# Mutational analysis of an antibody Fv designed against FliA

The target is the RNA polymerase sigma factor FliA from Morganella morganii, or possibly one domain of it. The site is mostly helical, with a few loop residues, and mixes hydrophobic, polar and charged side chains. All structures and binding effects reported here are predicted by computation, not measured in a laboratory.

Target sequence: MTEEHQQENPLQQLLEGNLRQRVMDAIEALPEREKLVLTLYYQEELNLKEIGAVLEVGESRVSQLHSQAIKRLRTKLGKL

Starting Fv: VH: QVQLQQPGAELVKPGASVKLSCKASGYDVKESSIHWVKQRPGRGLEWIGRIIFTPDVVAYNEKFKSKATLTVDKPSSTAYMALSSLTSADSAVYYCARGILPLRGRIDYWGQGTTLTVSS VL: QAVVTQESALTTSPGETVTLTCRSSTGAVTGIYSVNWVQEKPDHLFTGLIGGTNNRVPGVPARFSGSLIGDKAALTITGGQTEDEAIYFCALHRRPTWVFGGGTKLTVL

Predicted structure:
């Protein structure tokens, strides 16, 4: 079990709020790799190694893509 | 055009095993999944599991973990479901269906189903 | 263990709007749920209609729309047609697994 699975789940918190549809629309607008990382991590419950295998990149790159995706979501949703 | 090809029927004896196939064509199977669904008359649809082609990661309905094994053959774009220790309760139509992995978990194209008959 | 409940049967007429619902025994259909709607026509012909709660599958007529209404998921057919007579299943994504509802038989008279 990794620290990322035990830590704060910011996407899960957003999806459980009253803004779920707006969050889903914002995720759809993400760059394809970031959108895929979020989908695999939160919807399909893949770990970072498995996501890396899908994207053909290392775990550190997956972690960067995840962080970039969350940052974009917070910026887009915070401006609403 | 997206197609999922399944054999129409399989006839097997109780206690045997069977391996059902689902050949995907008309799209790139990378970053996609195949879902398996059981339909018996009057019992609706039961989700068995799904397998992601790359990597071949599986999620199972707990009810089916000891009954079904999902695999893929990536070069042939074919998914398989092996069913073990067959009984009459396993007689059903079994569908494969494509899952689109990005966002929202869409299950869009379905095979025509394989009718499995388990009979003495 | 989640049970997904749908109306067993509904009747509508051509040109009318009908709404089918999908409810989970474990609570409101909100948050992490991804709702799919699938149509079954005679002789085991299954077609995906809606994924991600409100995204139509390409090629599905615009009269089909998905939404959340209160604590349920909904499929609305606006201006229903006779060919819409079918069984409609919802499927709820309970990551990483899925649960199907019992299906709604829609009759168009």
């Amino acid at each position: 079990m990794t620290e990322e699975h035990q830590q704060e789940n910011p996407l899960q918190q957003l999806l459980e709020g009253n803004l779920r549809q707006r969050v889903m629309d914002a995720i759809e607008a993400l760059p394809e790799r970031e959108k895929l990382v979020l989908t695999l991590y939160y919807q399909e419950e893949l770990n970072l190694k498995e996501i890396g295998a899908v994207l053909e990149v290392g775990e550190s790159r997956v972690s960067q893509l995840h962080s970039q995706a969350i940052k974009r979501l917070r910026t887009k949703l915070g401006k609403l | 055009q997206v197609q999922l090809q399944q054999p129409g029927a399989e006839l097997v004896k109780p206690g045997a095993s069977v391996k059902l196939s689902c050949k995907a064509s008309g799209y790139d199977v990378k970053e996609s999944s195949i879902h398996w669904v059981k339909q018996r008359p009057g019992r609706g649809l039961e989700w068995i599991g799904r397998i992601i082609f790359t990597p071949d990661v599986v999620a199972y309905n707990e009810k089916f973990k000891s009954k079904a094994t999902l695999t893929v053959d990536k070069p042939s774009s074919t998914a398989y479901m092996a069913l073990s220790s067959l009984t009459s309760a396993d007689s059903a139509v079994y569908y494969c269906a494509r899952g689109i992995l990005p966002l929202r978990g869409r299950i869009d194209y379905w095979g025509q189903g394989t009718t499995l008959t388990v009979s003495s | 263990q989640a049970v997904v409940t749908q109306e067993s049967a509904l009747t509508t007429s051509p040109g009318e709007t009908v709404t089918l619902t999908c409810r989970s025994s474990t609570g409101a259909v909100t948050g992490i749920y991804s709702v799919n709607w699938v149509q079954e026509k005679p002789d085991h012909l299954f077609t995906g209609l809606i994924g991600g709660t409100n995204n139509r599958v390409p090629g599905v007529p615009a009269r089909f729309s998905g939404s959340l209404i209160g604590d349920k998921a909904a499929l609305t057919i606006t201006g229903g047609q006779t060919e819409d007579e079918a069984i409609y299943f919802c499927a709820l994504h309970r990551r990483p697994t899925w649960v199907f509802g019992g299906g709604t038989k829609l009759t168009v008279l």

Binder residues are labelled HC (heavy chain) or LC (light chain), and unlabelled residues belong to the target. Numbering runs sequentially along each chain, not by an antibody scheme. Each variant is compared with the baseline, the best design up to that point.

## 1. HC I52A and LC R95S

HC Ile52, in CDR-H2, rests against Leu46. LC Arg95, in CDR-L3, hydrogen-bonds to Gln12 and the Tyr42 backbone, lies against Gln43 and forms a salt bridge with Glu45.

For this variant, binding probably deteriorates, and the baseline stands. No reliable bound arrangement emerges. Both replacements are probably too short to reach the old partners, but their effects cannot be separated.

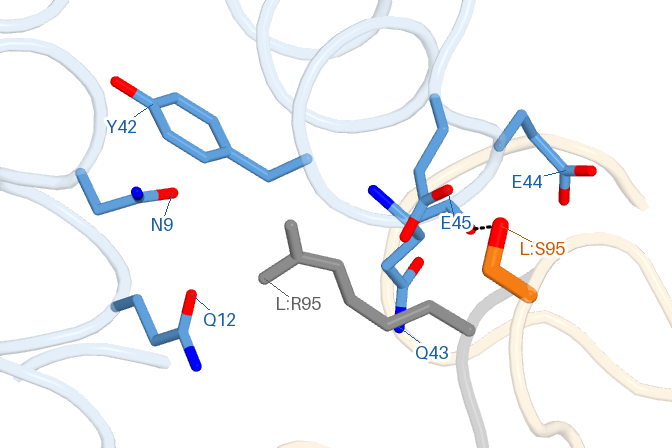
LC R95S near Gln12, Tyr42 and Glu45, with the old side chain in gray, the new one in orange and target residues in blue. Each close-up shows one of several predicted models, with close polar atoms joined by dashes; some don't hold up in repeat predictions, and the text doesn't count them.

## 2. HC T54F and LC R95Y

HC Thr54, in CDR-H2, only grazes Ala53 and Val54, while LC Arg95 bonds to Gln12, Tyr42 and Glu45.

This pair is predicted to hurt binding and is dropped. The complex cannot be modelled with confidence. Crowding by either ring, or loss of the positive charge, could be responsible.

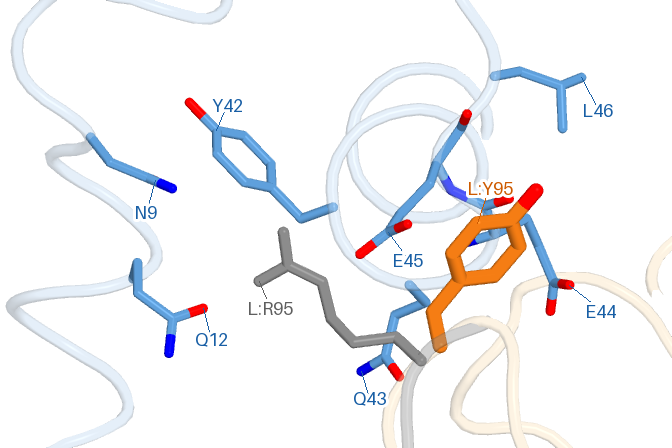
LC R95Y near Gln12, Tyr42 and Glu45.

## 3. LC T53K and LC N54S

In CDR-L2, LC Thr53 has no lasting target contact, and LC Asn54 hydrogen-bonds to Gln21.

The predicted hold on the target is neither tighter nor looser, so the baseline stays. LC Lys53 brushes Gln21, and LC Ser54 is disengaged. HC Arg104 loses Met24 and Asp25, and LC Gly31 loses Arg20. New packing on Gln21, Met24 and Leu36 may compensate.

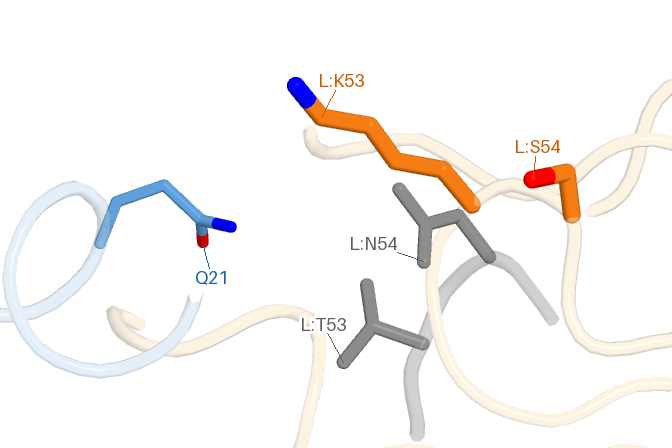
LC T53K and LC N54S near Gln21.

## 4. LC G31E

LC Gly31, in CDR-L1, forms a backbone hydrogen bond to Arg20.

For the G31E variant, binding probably improves, and it becomes the baseline. The glutamate makes no persistent target contact, so direct interactions do not explain the gain. Longer-range attraction to Arg20, or a less flexible loop once glycine is replaced, may contribute.

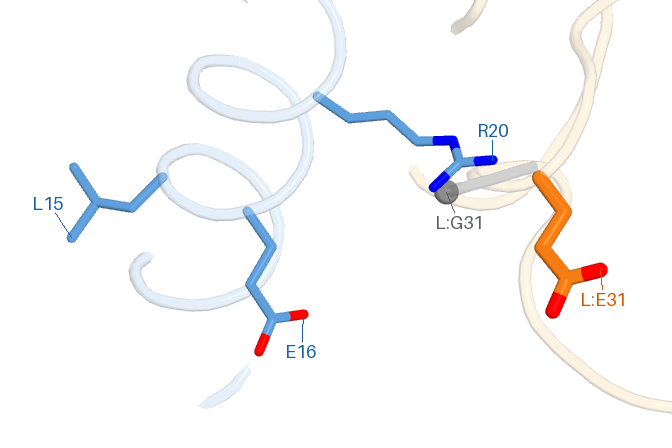
LC G31E near Leu15, Glu16 and Arg20.

## 5. HC P55F

HC Pro55, in CDR-H2, lies against Ala53 and Val54 in the starting design but has no consistent contact in the current baseline.

P55F is predicted to hurt binding severely and is discarded. No dependable binding mode is found. A large ring may not fit between this loop and the target helix.

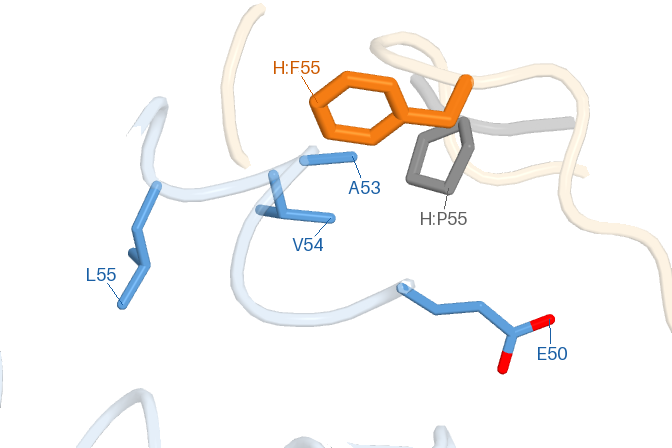
HC P55F near Glu50, Ala53, Val54 and Leu55.

## 6. HC T54Y

HC Thr54 now sits against Ala53.

The expected hold on the target is looser, and threonine is retained. The tyrosine only skims Val54, and HC Glu31 loses a salt bridge to Arg33. As with the phenylalanine tried here earlier, the ring may be too bulky for the close approach that threonine allows.

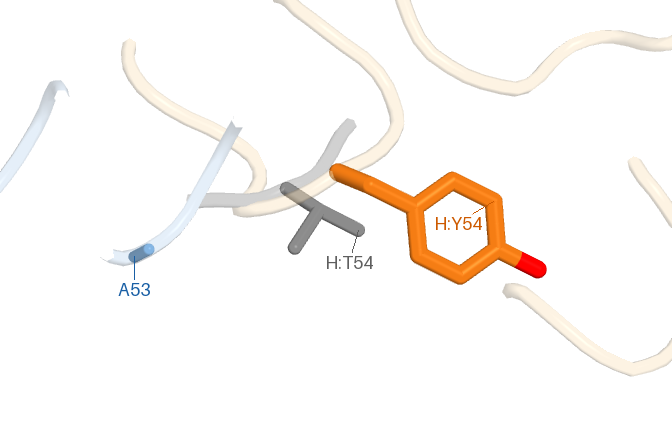
HC T54Y beside Ala53.

## 7. HC V57I and HC L103F

HC Val57, in CDR-H2, contacts Leu46 and Glu50. HC Leu103, in CDR-H3, contacts Ile27 and hydrogen-bonds to Thr39 through its backbone.

For this variant, binding probably improves, and both mutations enter the baseline. HC Ile57 keeps the same partners. HC Phe103 preserves the leucine's contacts and adds Met24, Lys35 and Gln43, although HC Arg104 loses its salt bridge to Asp25. Greater burial of nonpolar surface is a likely reason, but neither mutation can be credited alone.

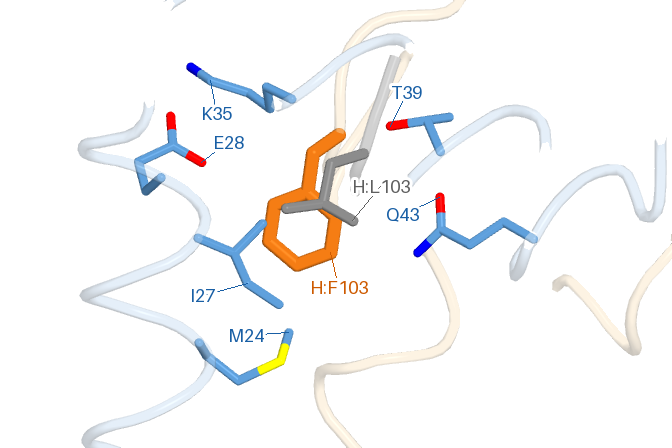
HC L103F among Met24, Ile27, Lys35, Thr39 and Gln43.

## 8. HC R50Q and LC R95L

HC Arg50, in CDR-H2, forms a salt bridge with Glu44. LC Arg95 pairs with Glu45, bonds to the Tyr42 backbone and touches Gln43.

The combination is predicted to hurt binding severely, leaving the baseline in place. No credible complex is obtained. Removing both positive charges probably leaves the adjacent glutamates poorly compensated, though each mutation's share is unknown.

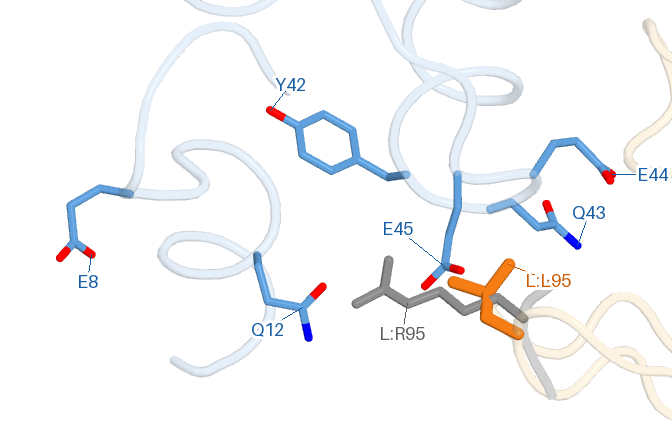
LC R95L near Tyr42, Gln43, Glu44 and Glu45.

## 9. HC P55A and LC R95K

In this baseline, HC Pro55 contacts Ala53 and Val54, and LC Arg95 engages Tyr42, Gln43 and Glu45.

The modelled hold is about the same, and neither mutation is kept. HC Ala55 retains both contacts, and HC Thr54 gains Val54. LC Lys95 keeps the Tyr42 hydrogen bond and Gln43 packing but lacks the Glu45 salt bridge. A long, positive hydrogen-bond donor appears sufficient here, even without that bridge.

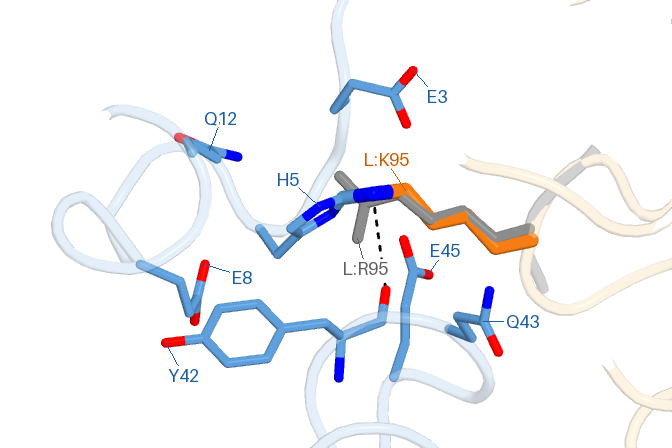
LC R95K near Tyr42, Gln43 and Glu45.

## 10. LC H93R

LC His93, in CDR-L3, lies against Gln43 and hydrogen-bonds to its backbone.

For the H93R variant, binding probably persists unchanged, so histidine stays. The arginine bonds to Gln43 and adds a salt bridge to Glu44, while HC Phe103 trades Lys35 for Leu11, Leu38 and Thr39. The bridge may add little because Glu44 already pairs with HC Arg50.

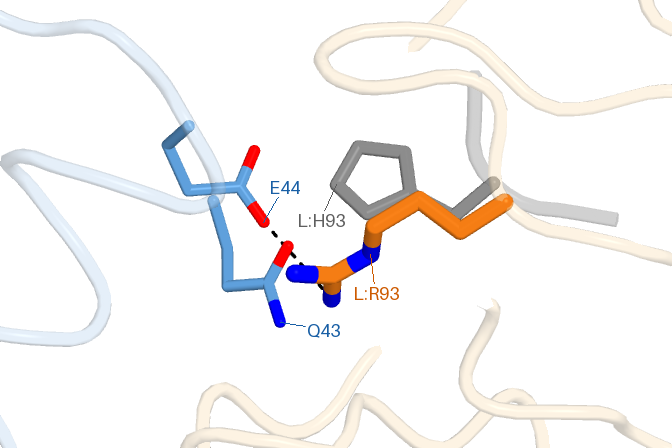
LC H93R beside Gln43 and Glu44.

## 11. LC T30N

LC Thr30, in CDR-L1, rests on Arg20.

T30N is predicted neither to help nor to hurt binding and is not adopted. The asparagine makes only marginal contact with Arg20, but LC Ile32 now packs there, which may offset the loss.

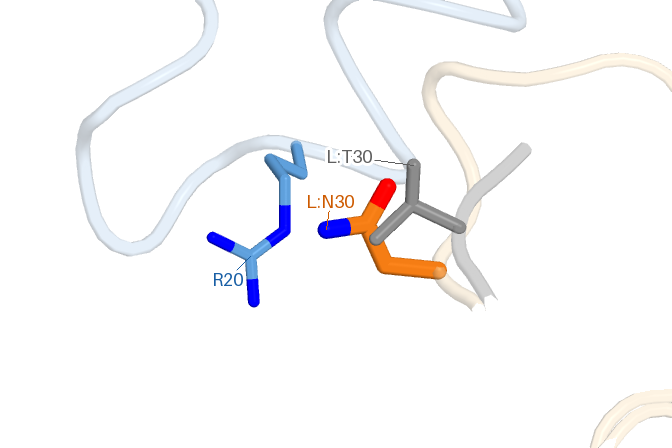
LC T30N beside Arg20.

## 12. HC L101H and LC P96R

HC Leu101, in CDR-H3, lightly touches Leu36, Thr39, Leu40 and Glu44. LC Pro96, in CDR-L3, lies against Glu44 and Glu45.

The predicted hold is much looser, and the baseline stands. The Fv shifts on the target. HC His101 bonds to Glu28, and LC Arg96 forms a salt bridge with Glu45. However, HC Ile57 leaves Leu46 and Glu50, and HC Glu31 approaches the like-charged Glu32. Lost packing and repulsion probably outweigh the new bonds, and either mutation could drive the shift.

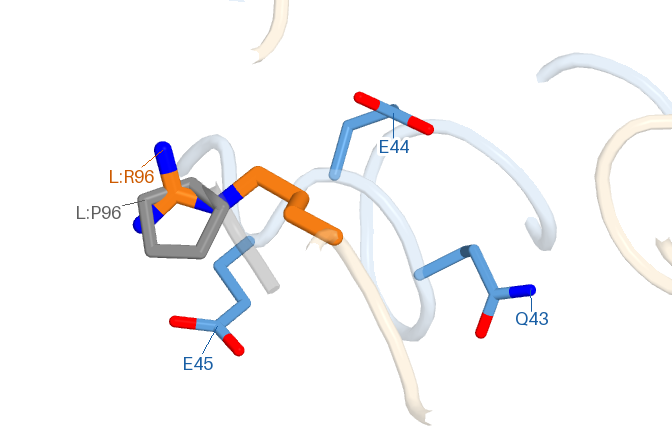
LC P96R near Gln43, Glu44 and Glu45.

## 13. HC F103V

HC Phe103 contacts Met24, Ile27, Lys35 and Gln43, with a backbone hydrogen bond to Thr39.

For the F103V variant, binding probably deteriorates, so phenylalanine stays. Valine keeps only Ile27 and the backbone bond. It seems too short to fill the space between the helices, and the returning salt bridge from HC Arg104 to Asp25 does not make up the difference.

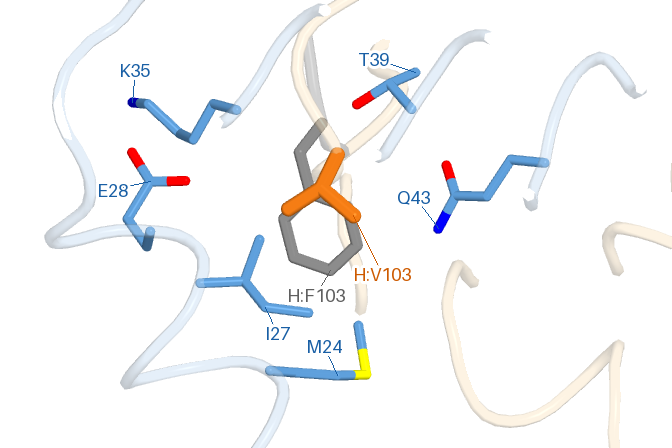
HC F103V among Met24, Ile27, Lys35, Thr39 and Gln43.

## 14. LC R95D

The baseline LC Arg95 bonds to the Tyr42 backbone, touches Gln43 and pairs with Glu45.

R95D is predicted to hurt binding severely and is rejected. The Fv finds no well-defined position. Aspartate cannot donate the hydrogen bond and is probably repelled by Glu45. This single mutation suggests that losing the arginine also contributed to the declines with serine, tyrosine and leucine.

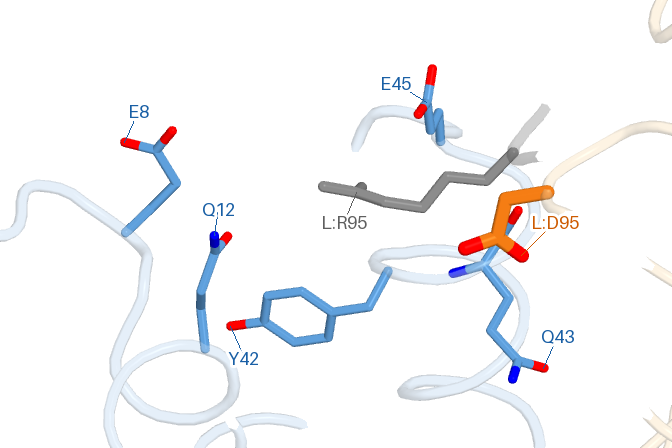
LC R95D near Tyr42, Gln43 and Glu45.

## 15. HC F103Q

HC Phe103 again starts among Met24, Ile27, Lys35 and Gln43, its backbone bonded to Thr39.

The computed hold is neither tighter nor looser, and the baseline is retained. The Fv moves, leaving the glutamine in faint contact with Glu32 and Lys35. HC Leu101 gains Leu40 and HC Pro102 gains Glu32, while LC Pro96 leaves Glu44 and Glu45, and HC Glu31 nears the like-charged Glu32. These contacts do not readily explain the neutral result, but the ring's advantage may be specific to the baseline orientation.

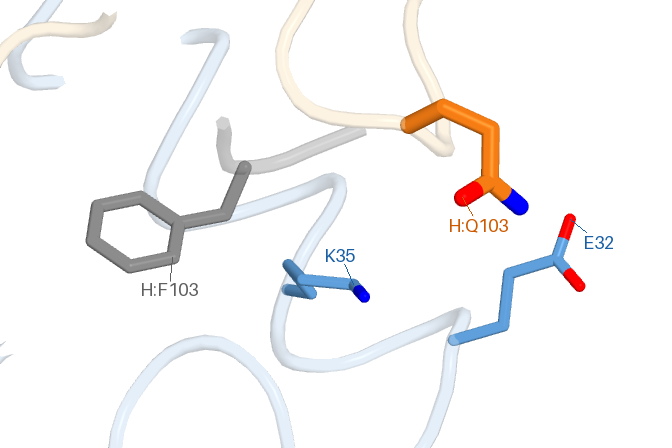
HC F103Q near Glu32 and Lys35.

## 16. HC P102D

HC Pro102, in CDR-H3, makes slight contact with Thr39.

For the P102D variant, binding probably improves, and it becomes the baseline. The aspartate likewise only grazes Thr39. Next to it, HC Phe103 exchanges Lys35 for Leu11 and Leu38, while LC Arg95 loses its Glu45 salt bridge. Removing proline may let the loop seat the ring better, although similar contacts brought no predicted gain with LC H93R.

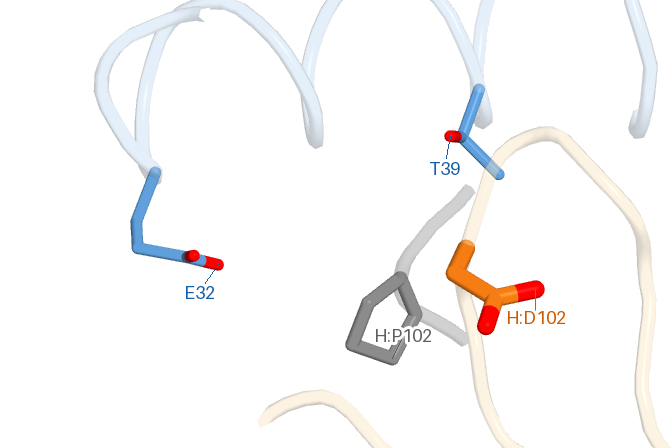
HC P102D near Glu32 and Thr39.

## 17. HC I57A

HC Ile57 lies against Leu46 and Glu50.

I57A is predicted to hurt binding, so isoleucine remains. Alanine reaches Leu46 but not Glu50. HC Pro55 picks up Glu50, and HC Arg50 bonds to the Glu44 backbone, but these additions apparently cannot replace the coverage of a branched hydrophobic side chain.

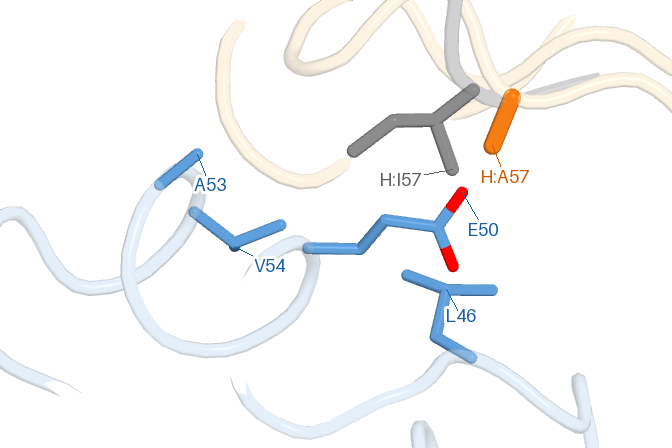
HC I57A near Leu46, Glu50, Ala53 and Val54.

## Final design and what the predictions favor

The best design is variant 16, carrying HC V57I, HC P102D, HC L103F and LC G31E. Its predicted binding is far better than that of the starting Fv, and its interface is modelled with moderate confidence.

Final Fv: VH: QVQLQQPGAELVKPGASVKLSCKASGYDVKESSIHWVKQRPGRGLEWIGRIIFTPDIVAYNEKFKSKATLTVDKPSSTAYMALSSLTSADSAVYYCARGILDFRGRIDYWGQGTTLTVSS VL: QAVVTQESALTTSPGETVTLTCRSSTGAVTEIYSVNWVQEKPDHLFTGLIGGTNNRVPGVPARFSGSLIGDKAALTITGGQTEDEAIYFCALHRRPTWVFGGGTKLTVL

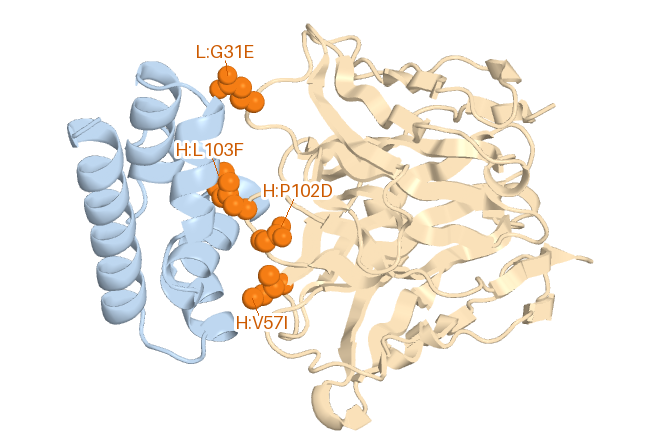
The final complex, with the target in pale blue, the binder in pale orange and side chains that differ from the start as orange spheres.

The predictions favor a large hydrophobic residue at HC 103, where phenylalanine contacts Leu11, Met24, Ile27, Leu38, Tyr42 and Gln43, with backbone bonds to Thr39 and Gln43. Valine does worse, and glutamine matches phenylalanine only in a shifted orientation. Around Leu46, Glu50, Ala53 and Val54, they favor branched aliphatic residues at HC 52 and HC 57 and compact ones at HC 54 and HC 55.

The stretch from Tyr42 to Glu45 is best met by a long, positive donor at LC 95, with HC Arg50 paired to Glu44 and LC Pro96 alongside. Further salt bridges, not tested directly, join HC Lys30 and HC Lys74 to Glu56, HC Glu31 to Arg33, and HC Arg104 to Asp25. Glutamate at LC 31, which finally rests on Arg20, and aspartate at HC 102 are both favored, possibly through indirect effects.

The predictions argue against aromatic rings at HC 54 or HC 55, truncation at HC 57 or HC 103, negative charge at LC 95, and new polar bonds gained at the expense of established packing.